Interviewer: What is the target, and where does the minibinder sit on it?

Designer: It is an acyltransferase from Pseudomonadota. The site combines its N-terminal helix with the edge of a beta sheet and nearby loops. All structures and binding effects here are model predictions, so experiments might show something different.

Interviewer: The target sequence is: MREYEALLDGMIPQTQGVIRVFDKALSREYNSPHRYEALRQFLLASRSNRLMIVLHETDPIDRQCPRVIDLARHFSSAVKIRQTLRPARHVYDPFVIFDATHYLHRFHYDHLRAAQGMNDVIGAQQLLDRFAEIWEASAAAVFADKTGL

The starting binder is: SPKTLVKLKVLIPTGEQWLEVQELLKKLQEKANVNQYMEFDGVIVDYSFPLIESQFEAFENFKRDLAKVVEFKEV

The two are predicted to dock like this:
């Protein structure tokens, strides 16, 4: 969905501290030069900045998003990629949270309908609470030969 | 402060119009700190704006500019 990915790309430069990603699998757009550079600049802007990614399926990243593995290698304290464990495998609505105030939310990963919230602290907090539960029910992803994530 | 919820249903069929609308929304946020929520599925976008009285003038100017770019209905 072009509109969803364009919104995501536009929201990265506005982020000051933490980007949190939950999805079924990582979108191929994370390997685009534009998103890679935007995320790289976000990580360079402060040593405290964090990119937290949790996915149901991490195996495709090696082939589809090698630039994300590169980011995780070069910013190993700031970039974490995890895979959901059984207690979290039922969650089907991807979302991205920018700091604690902005978000993108797809209601189901098989459907196109999505939402964006800007300056919506209440909506963002609901997703933050869900992210924390998913994150706790996950483990570090393992990638062959490159990063030891 | 009491809030008035304003909803717009907007048709945004092209990528160029999408970018223009996003720019107008960014200016609204910067000038008046208007909170915004939207749901979208293809080219139809449902916007919600919880407005306080001090934001009404900026929002009316935004609607005037929006009408130059896209078709919309207030619902």
């Amino acid at each position: 969905m072009r509109e969803y990915e364009a919104l995501l790309d536009g929201m990265i430069p506005q982020t000051q501290g933490v980007i949190r990603v939950f999805d079924k699998a990582l979108s191929r757009e994370y390997n685009s030069p534009h998103r890679y550079e935007a995320l790289r600049q976000f990580l360079l802007a402060s040593r405290s900045n964090r990119l937290m990614i949790v996915l149901h399926e991490t195996d495709p990243i090696d082939r589809q998003c090698p630039r994300v593995i590169d980011l995780a290698r070069h910013f190993s304290s700031a970039v974490k990629i995890r895979q959901t464990l059984r207690p979290a495998r039922h969650v089907y609505d991807p979302f991205v949270i920018f700091d604690a105030t902005h978000y993108l939310h797809r209601f189901h990963y098989d459907h196109l309908r999505a939402a964006q919230g800007m300056n919506d602290v209440i909506g963002a907090q609901q997703l933050l609470d869900r992210f924390a539960e998913i994150w706790e029910a996950s483990a570090a992803a393992v990638f062959a030969d490159k990063t030891g994530l | 402060s009491p809030k008035t919820l304003v909803k717009l249903k907007v048709l945004i069929p092209t990528g160029e119009q999408w970018l223009e609308v996003q720019e107008l929304l960014k200016k609204l946020q910067e000038k008046a700190n208007v909170n915004q929520y939207m749901e979208f599925d293809g080219v139809i976008v449902d916007y919600s704006f919880p407005l306080i009285e001090s934001q009404f003038e900026a929002f009316e100017n935004f609607k005037r500019d929006l009408a130059k770019v896209v078709e919309f209905k207030e619902v």

In the first trial, what happens to binding if we swap W to N at position 18?

Designer: Predicted binding gets weaker. W18, in the binder's first helix, rests against the target's E3 and L7. Small, polar asparagine probably cannot cover that surface, though the variant has no reliable bound arrangement to inspect. W18 stays.

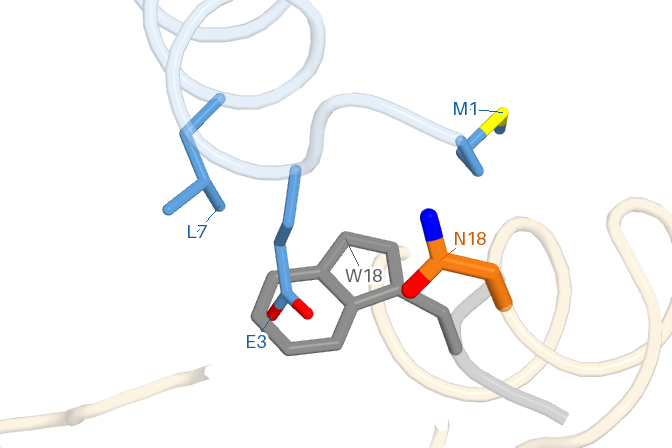
W to N at binder position 18, with the old side chain gray, the new one orange, and target residues M1, E3 and L7 blue. Only one of the repeated predictions is pictured each time, with dashes for its possible hydrogen bonds; the text goes by what most predictions agree on, which may be fewer bonds.

Interviewer: What does M to V at position 38 do to the strength of the complex?

Designer: It is predicted to weaken it, so M38 stays. This residue in the binder's second strand pairs its backbone with the target's Q116 and packs against both Q116 and L7. Valine may be too short to span the target's strand and helix, but the variant cannot be placed confidently enough to tell.

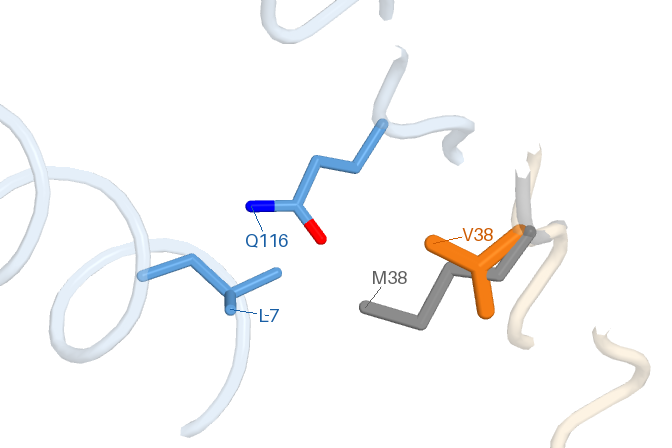
M to V at binder position 38, beside target residues L7 and Q116.

Interviewer: With D to S at position 41, is the binder tighter or looser?

Designer: Neither; modelled affinity is about the same, and D41 stays. At this end of the second strand, both side chains touch the target's R113, which suggests that the negative charge adds little.

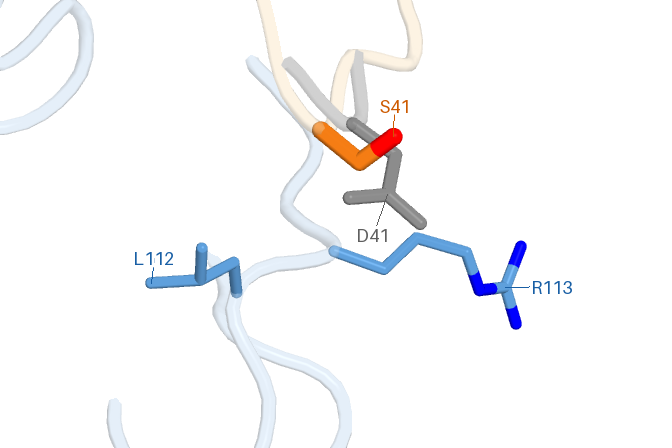
D to S at binder position 41, with target residues L112 and R113.

Interviewer: True or false: G to F at position 15 leaves binding about equal?

Designer: False; the variant is predicted to bind far better and becomes the best design so far. Glycine, in the first helix, has no side chain and makes no lasting contact. Phenylalanine lies against the target's R2, E3 and A6. Its ring probably covers the alanine methyl and the carbon stems of the two charged residues, which offer nonpolar surface despite their charged tips.

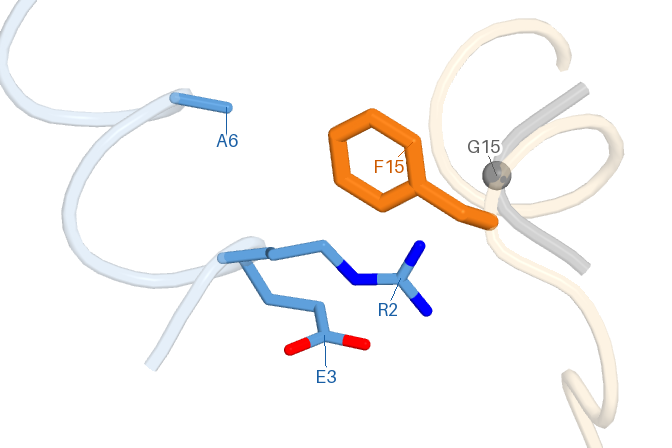
G to F at binder position 15, with target residues R2, E3 and A6.

Interviewer: Is binding preserved, improved or reduced after F to I at position 15?

Designer: Reduced, in the prediction. Isoleucine touches the target's R2 but loses E3 and A6, and a new hydrogen bond from the binder's Q36 to the target's Q116 does not compensate. A side chain that branches next to the backbone may suit this helical spot less well than a ring. F15 stays.

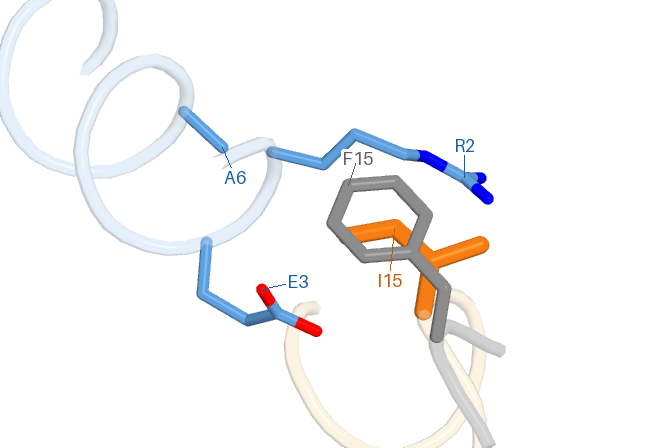
F to I at binder position 15, near target residues R2, E3 and A6.

Interviewer: What happens if we go with Y to S at position 37?

Designer: Computed binding gets much weaker, so Y37 stays. From the second strand, tyrosine lies on the target's Y103 and A115, whereas serine only grazes its Q116 and G117, probably being too short to reach across the sheet. The binder's Q22 also loses the target's L7, and hydrogen bonds to the target's N119 are lost or rearranged.

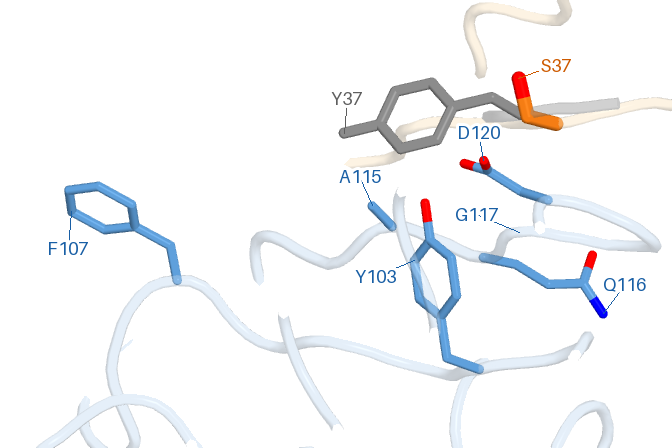
Y to S at binder position 37, with target residues including Y103, A115, Q116 and G117.

Interviewer: How does F to E at position 15 affect the strength of the complex?

Designer: It weakens the modelled complex. The ring's packing on the target's R2, E3 and A6 disappears, and glutamate finds no steady partner, perhaps because the target's E3 carries the same charge. New contacts from the binder's V34, N35 and F40 do not make up the loss. F15 stays.

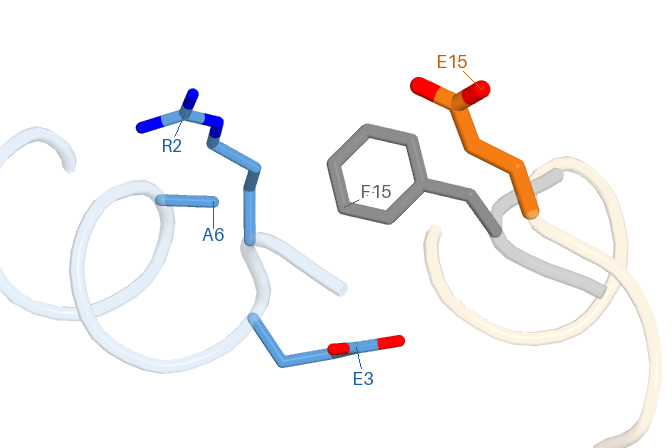
F to E at binder position 15, beside target residues R2, E3 and A6.

Interviewer: Against the best design so far, does E to T at position 39 bind tighter or looser?

Designer: Neither, by prediction, so E39 stays. This second-strand glutamate packs against the target's F107 and forms a salt bridge with its R113. Threonine gives up the bridge, keeps F107 and adds the target's A115, while the binder's Q36 gains a hydrogen bond to the target's Q116. The salt bridge appears replaceable.

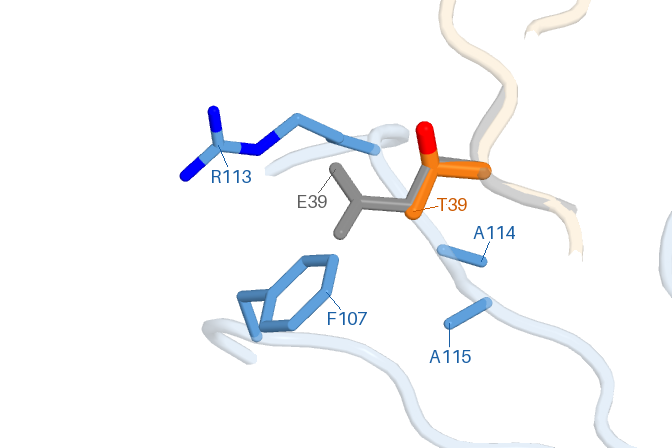
E to T at binder position 39, with target residues F107, R113, A114 and A115.

Interviewer: Suppose I claim that Y to E at position 37 leaves binding about the same. True or false?

Designer: False; it is predicted to bind far worse. Packing on the target's Y103 and A115 is lost, and the new carboxylate sits near the target's D120, where like charges probably repel. The binder's N33 also loses its hydrogen bond to the target's N119. Y37 stays.

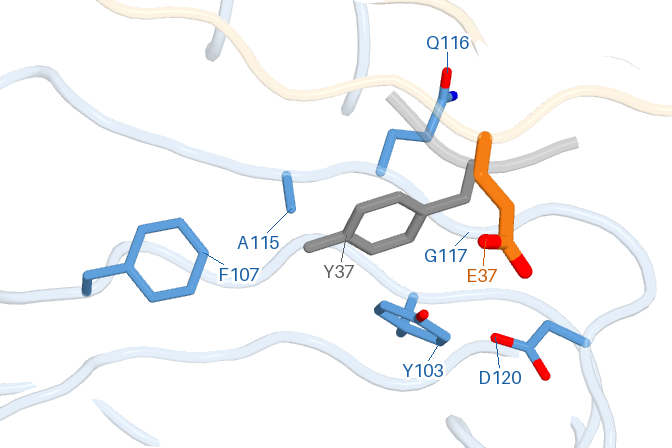
Y to E at binder position 37, with target residues including Y103, A115 and D120.

Interviewer: Does Q to Y at position 36 preserve, improve or reduce binding?

Designer: It improves predicted binding, and Y36 joins F15 in the best design so far. Like glutamine, this second-strand tyrosine has a backbone hydrogen bond and packing with the target's M118. It adds packing and a hydrogen bond with the target's Q116, plausibly because it offers both a flat face and a polar tip. The binder's W18 also gains a hydrogen bond to the backbone of the target's E3.

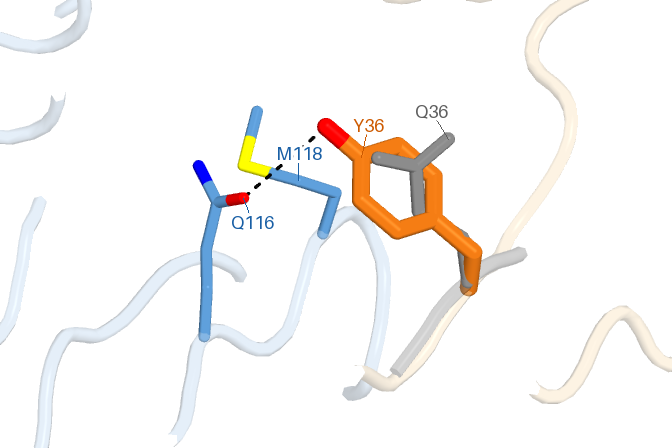
Q to Y at binder position 36, beside target residues Q116 and M118.

Interviewer: What happens to binding with F to I at position 40?

Designer: It is expected to get much weaker. F40, on the second strand, nestles against the target's Y4, L7 and A114, where helix meets sheet. Isoleucine keeps only the backbone hydrogen bond to A114. The binder's W18 and Y36 also lose hydrogen bonds, and its Q22 leaves the target's L7, so the ring may help seat the whole interface. F40 stays.

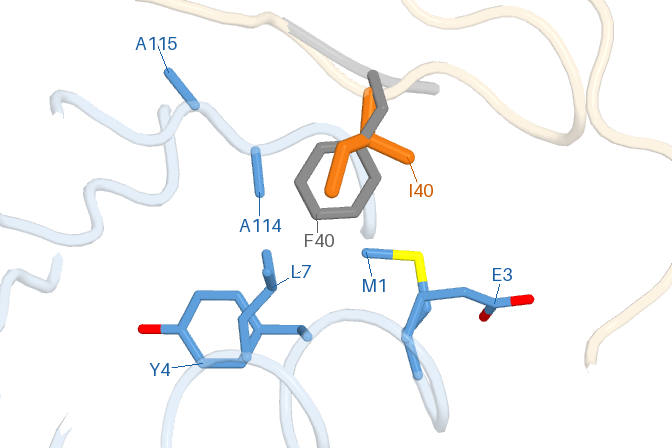
F to I at binder position 40, with target residues including Y4, L7 and A114.

Interviewer: What does E to D at position 39 do to the complex?

Designer: It weakens it in the model, so E39 stays. Aspartate, one carbon shorter, keeps the salt bridge with the target's R113 but no longer reaches its F107. Taken with the threonine result, this suggests that touching F107 matters more than the charge.

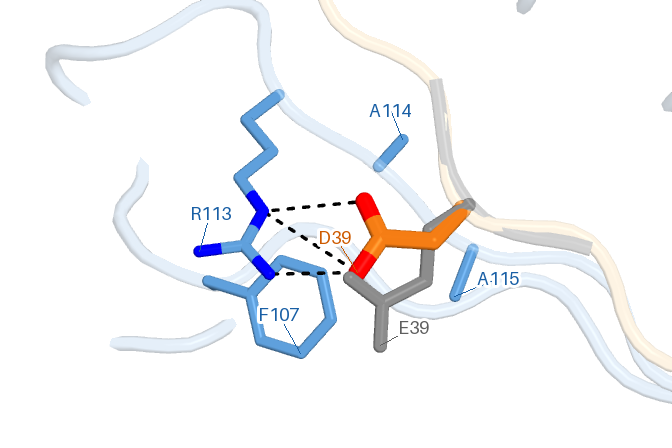
E to D at binder position 39, near target residues F107, R113, A114 and A115.

Interviewer: Take F to L at position 15 together with Q to N at position 22. Tighter or looser?

Designer: Neither; computed affinity roughly matches the best design so far, which keeps F15 and Q22. Leucine touches the target's R2 but not E3 or A6, and the shorter N22, also in the first helix, only brushes the target's L7, where glutamine packs. These thinner contacts do not explain the tie. Leucine may suit a helix better than isoleucine does, but neither swap is tested alone.

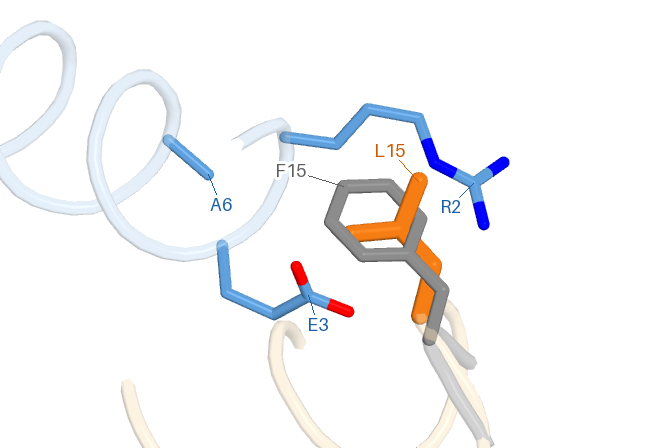
F to L at binder position 15, with target residues R2, E3 and A6.

Interviewer: True or false: with Y to A at position 36, the variant and the best design so far bind about equally?

Designer: False; the variant is predicted to bind worse. Alanine retains the backbone pairing and packing with the target's M118, but loses the packing and hydrogen bond with its Q116. That supports the idea that tyrosine helps by reaching Q116. Y36 stays.

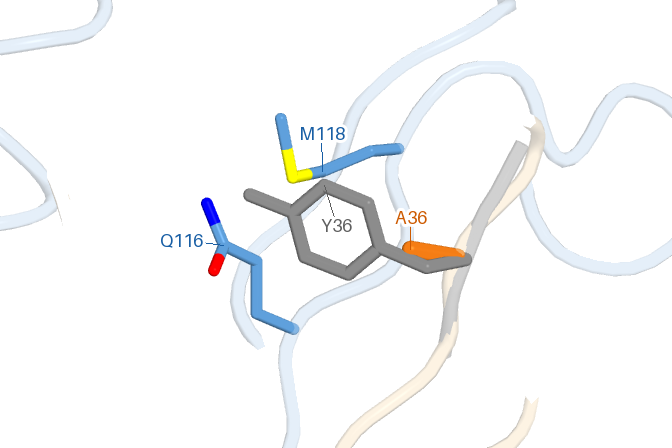
Y to A at binder position 36, with target residues Q116 and M118.

Interviewer: Is binding preserved, improved or reduced following N to Q at position 33?

Designer: Preserved, according to the prediction. In the loop before the binder's second strand, either amide makes only glancing contact with the target's N119, so the extra length seems to offer nothing. N33 stays.

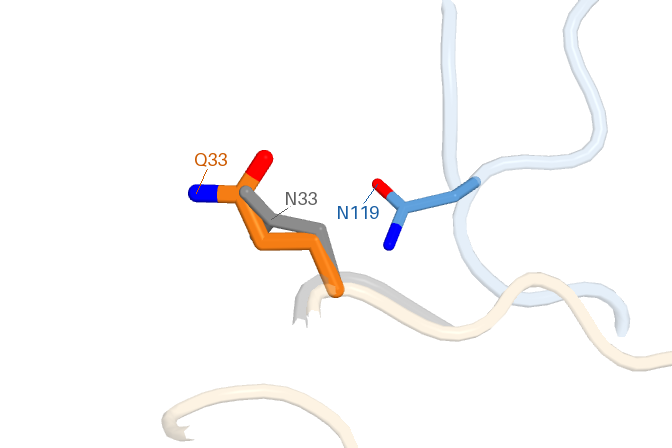
N to Q at binder position 33, beside target residue N119.

Interviewer: And what happens if we choose F to L at position 40?

Designer: Modelled binding gets weaker, and F40 stays. Leucine holds the backbone hydrogen bond to the target's A114 but loses the packing on its Y4, L7 and A114. The binder's W18, Q22 and Y36 lose the same contacts as with isoleucine. Being hydrophobic is apparently not enough here; the ring's size and shape seem to matter.

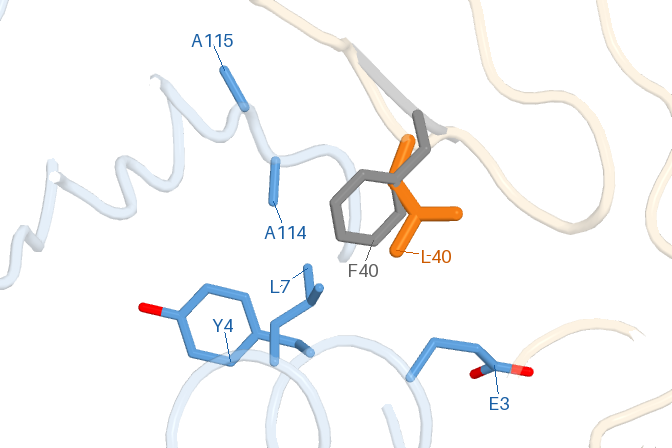
F to L at binder position 40, near target residues including Y4, L7 and A114.

Interviewer: What do W to F at position 18 and N to Q at position 35 together do to the strength of the complex?

Designer: They are predicted to strengthen it, and both enter the best design so far. F18 still covers the target's E3 and L7, though without tryptophan's hydrogen bond to the E3 backbone. In the binder's loop, Q35 gives up a hydrogen bond to the backbone of the target's N119 but packs against both N119 and D120, and the binder's V34 gains a backbone hydrogen bond to N119. The gain could come from helix, loop or both, since the swaps arrive together.

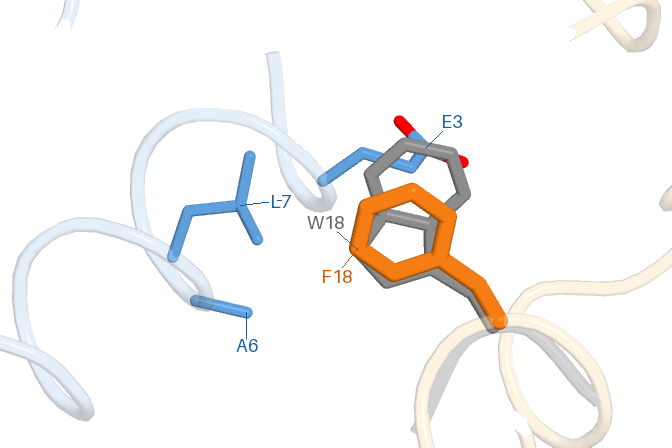
W to F at binder position 18, with target residues E3, A6 and L7.

Interviewer: Does Y to R at position 37 make a tighter or a looser binder?

Designer: Neither; expected affinity is about level, so Y37 stays. Arginine trades packing on the target's Y103 and A115 for a hydrogen bond to Y103, while the binder's Y36 loses its hold on the target's Q116. Arginine may succeed where serine and glutamate fall short because it reaches Y103 and brings no negative charge toward the target's D120.

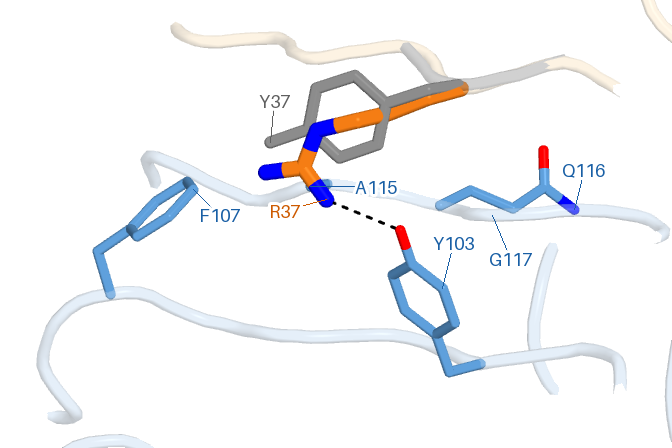
Y to R at binder position 37, with target residues including Y103, A115 and Q116.

Interviewer: After E to I at position 39, is binding preserved, improved or reduced?

Designer: Preserved in the model, and E39 stays. Isoleucine cannot form the salt bridge, but it packs against the target's F107 and R113, again consistent with F107 being the useful contact. Elsewhere, the binder's Q29 gains a hydrogen bond to the target's N119, and its F40 touches the target's A115.

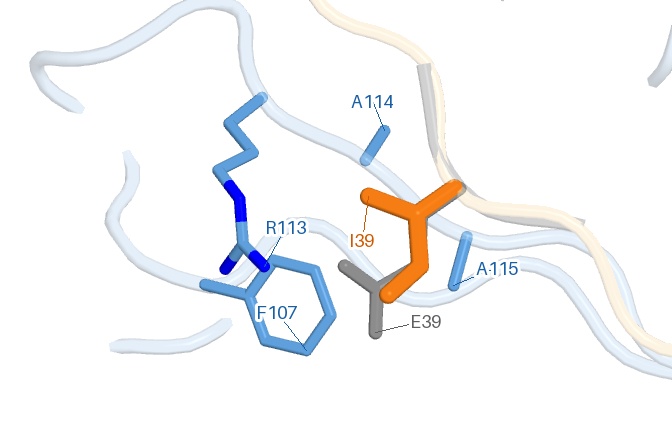
E to I at binder position 39, beside target residues F107, R113, A114 and A115.

Interviewer: Which design is best overall?

Designer: The one carrying G to F at position 15, W to F at position 18, N to Q at position 35 and Q to Y at position 36. It is predicted to bind far better than the start, with a confidently modelled interface.

Its sequence is: SPKTLVKLKVLIPTFEQFLEVQELLKKLQEKANVQYYMEFDGVIVDYSFPLIESQFEAFENFKRDLAKVVEFKEV

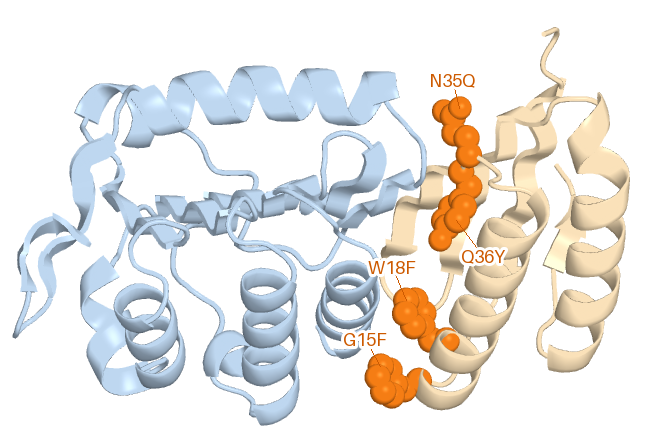
The whole final complex, with the target pale blue, the binder pale orange, and side chains that differ from the start as orange spheres.

Interviewer: So what does this target want from a binder?

Designer: The predictions favor a strand whose positions 36, 38 and 40 pair backbones with the target's M118, Q116 and A114, and whose side chains reach well beyond that pairing. That means tyrosine at 36 for the target's Q116, methionine at 38 for its L7 and Q116, and phenylalanine at 40 for its Y4, L7 and A114. On the strand's other face, they favor tyrosine or arginine at 37 to reach the target's Y103, and a residue at 39 that touches its F107, charged or not.

Against the target's helix, they favor aromatic rings at binder positions 15 and 18, although leucine at 15 is tolerated alongside asparagine at 22. Phenylalanine at 18 and glutamine at 35 are supported only as a pair, and positions 33 and 41 tolerate the polar swaps tried.

They disfavor glycine, isoleucine or glutamate at 15, asparagine at 18, serine or glutamate at 37, and isoleucine or leucine at 40. They also warn against shortening strand side chains to alanine at 36, valine at 38 or aspartate at 39.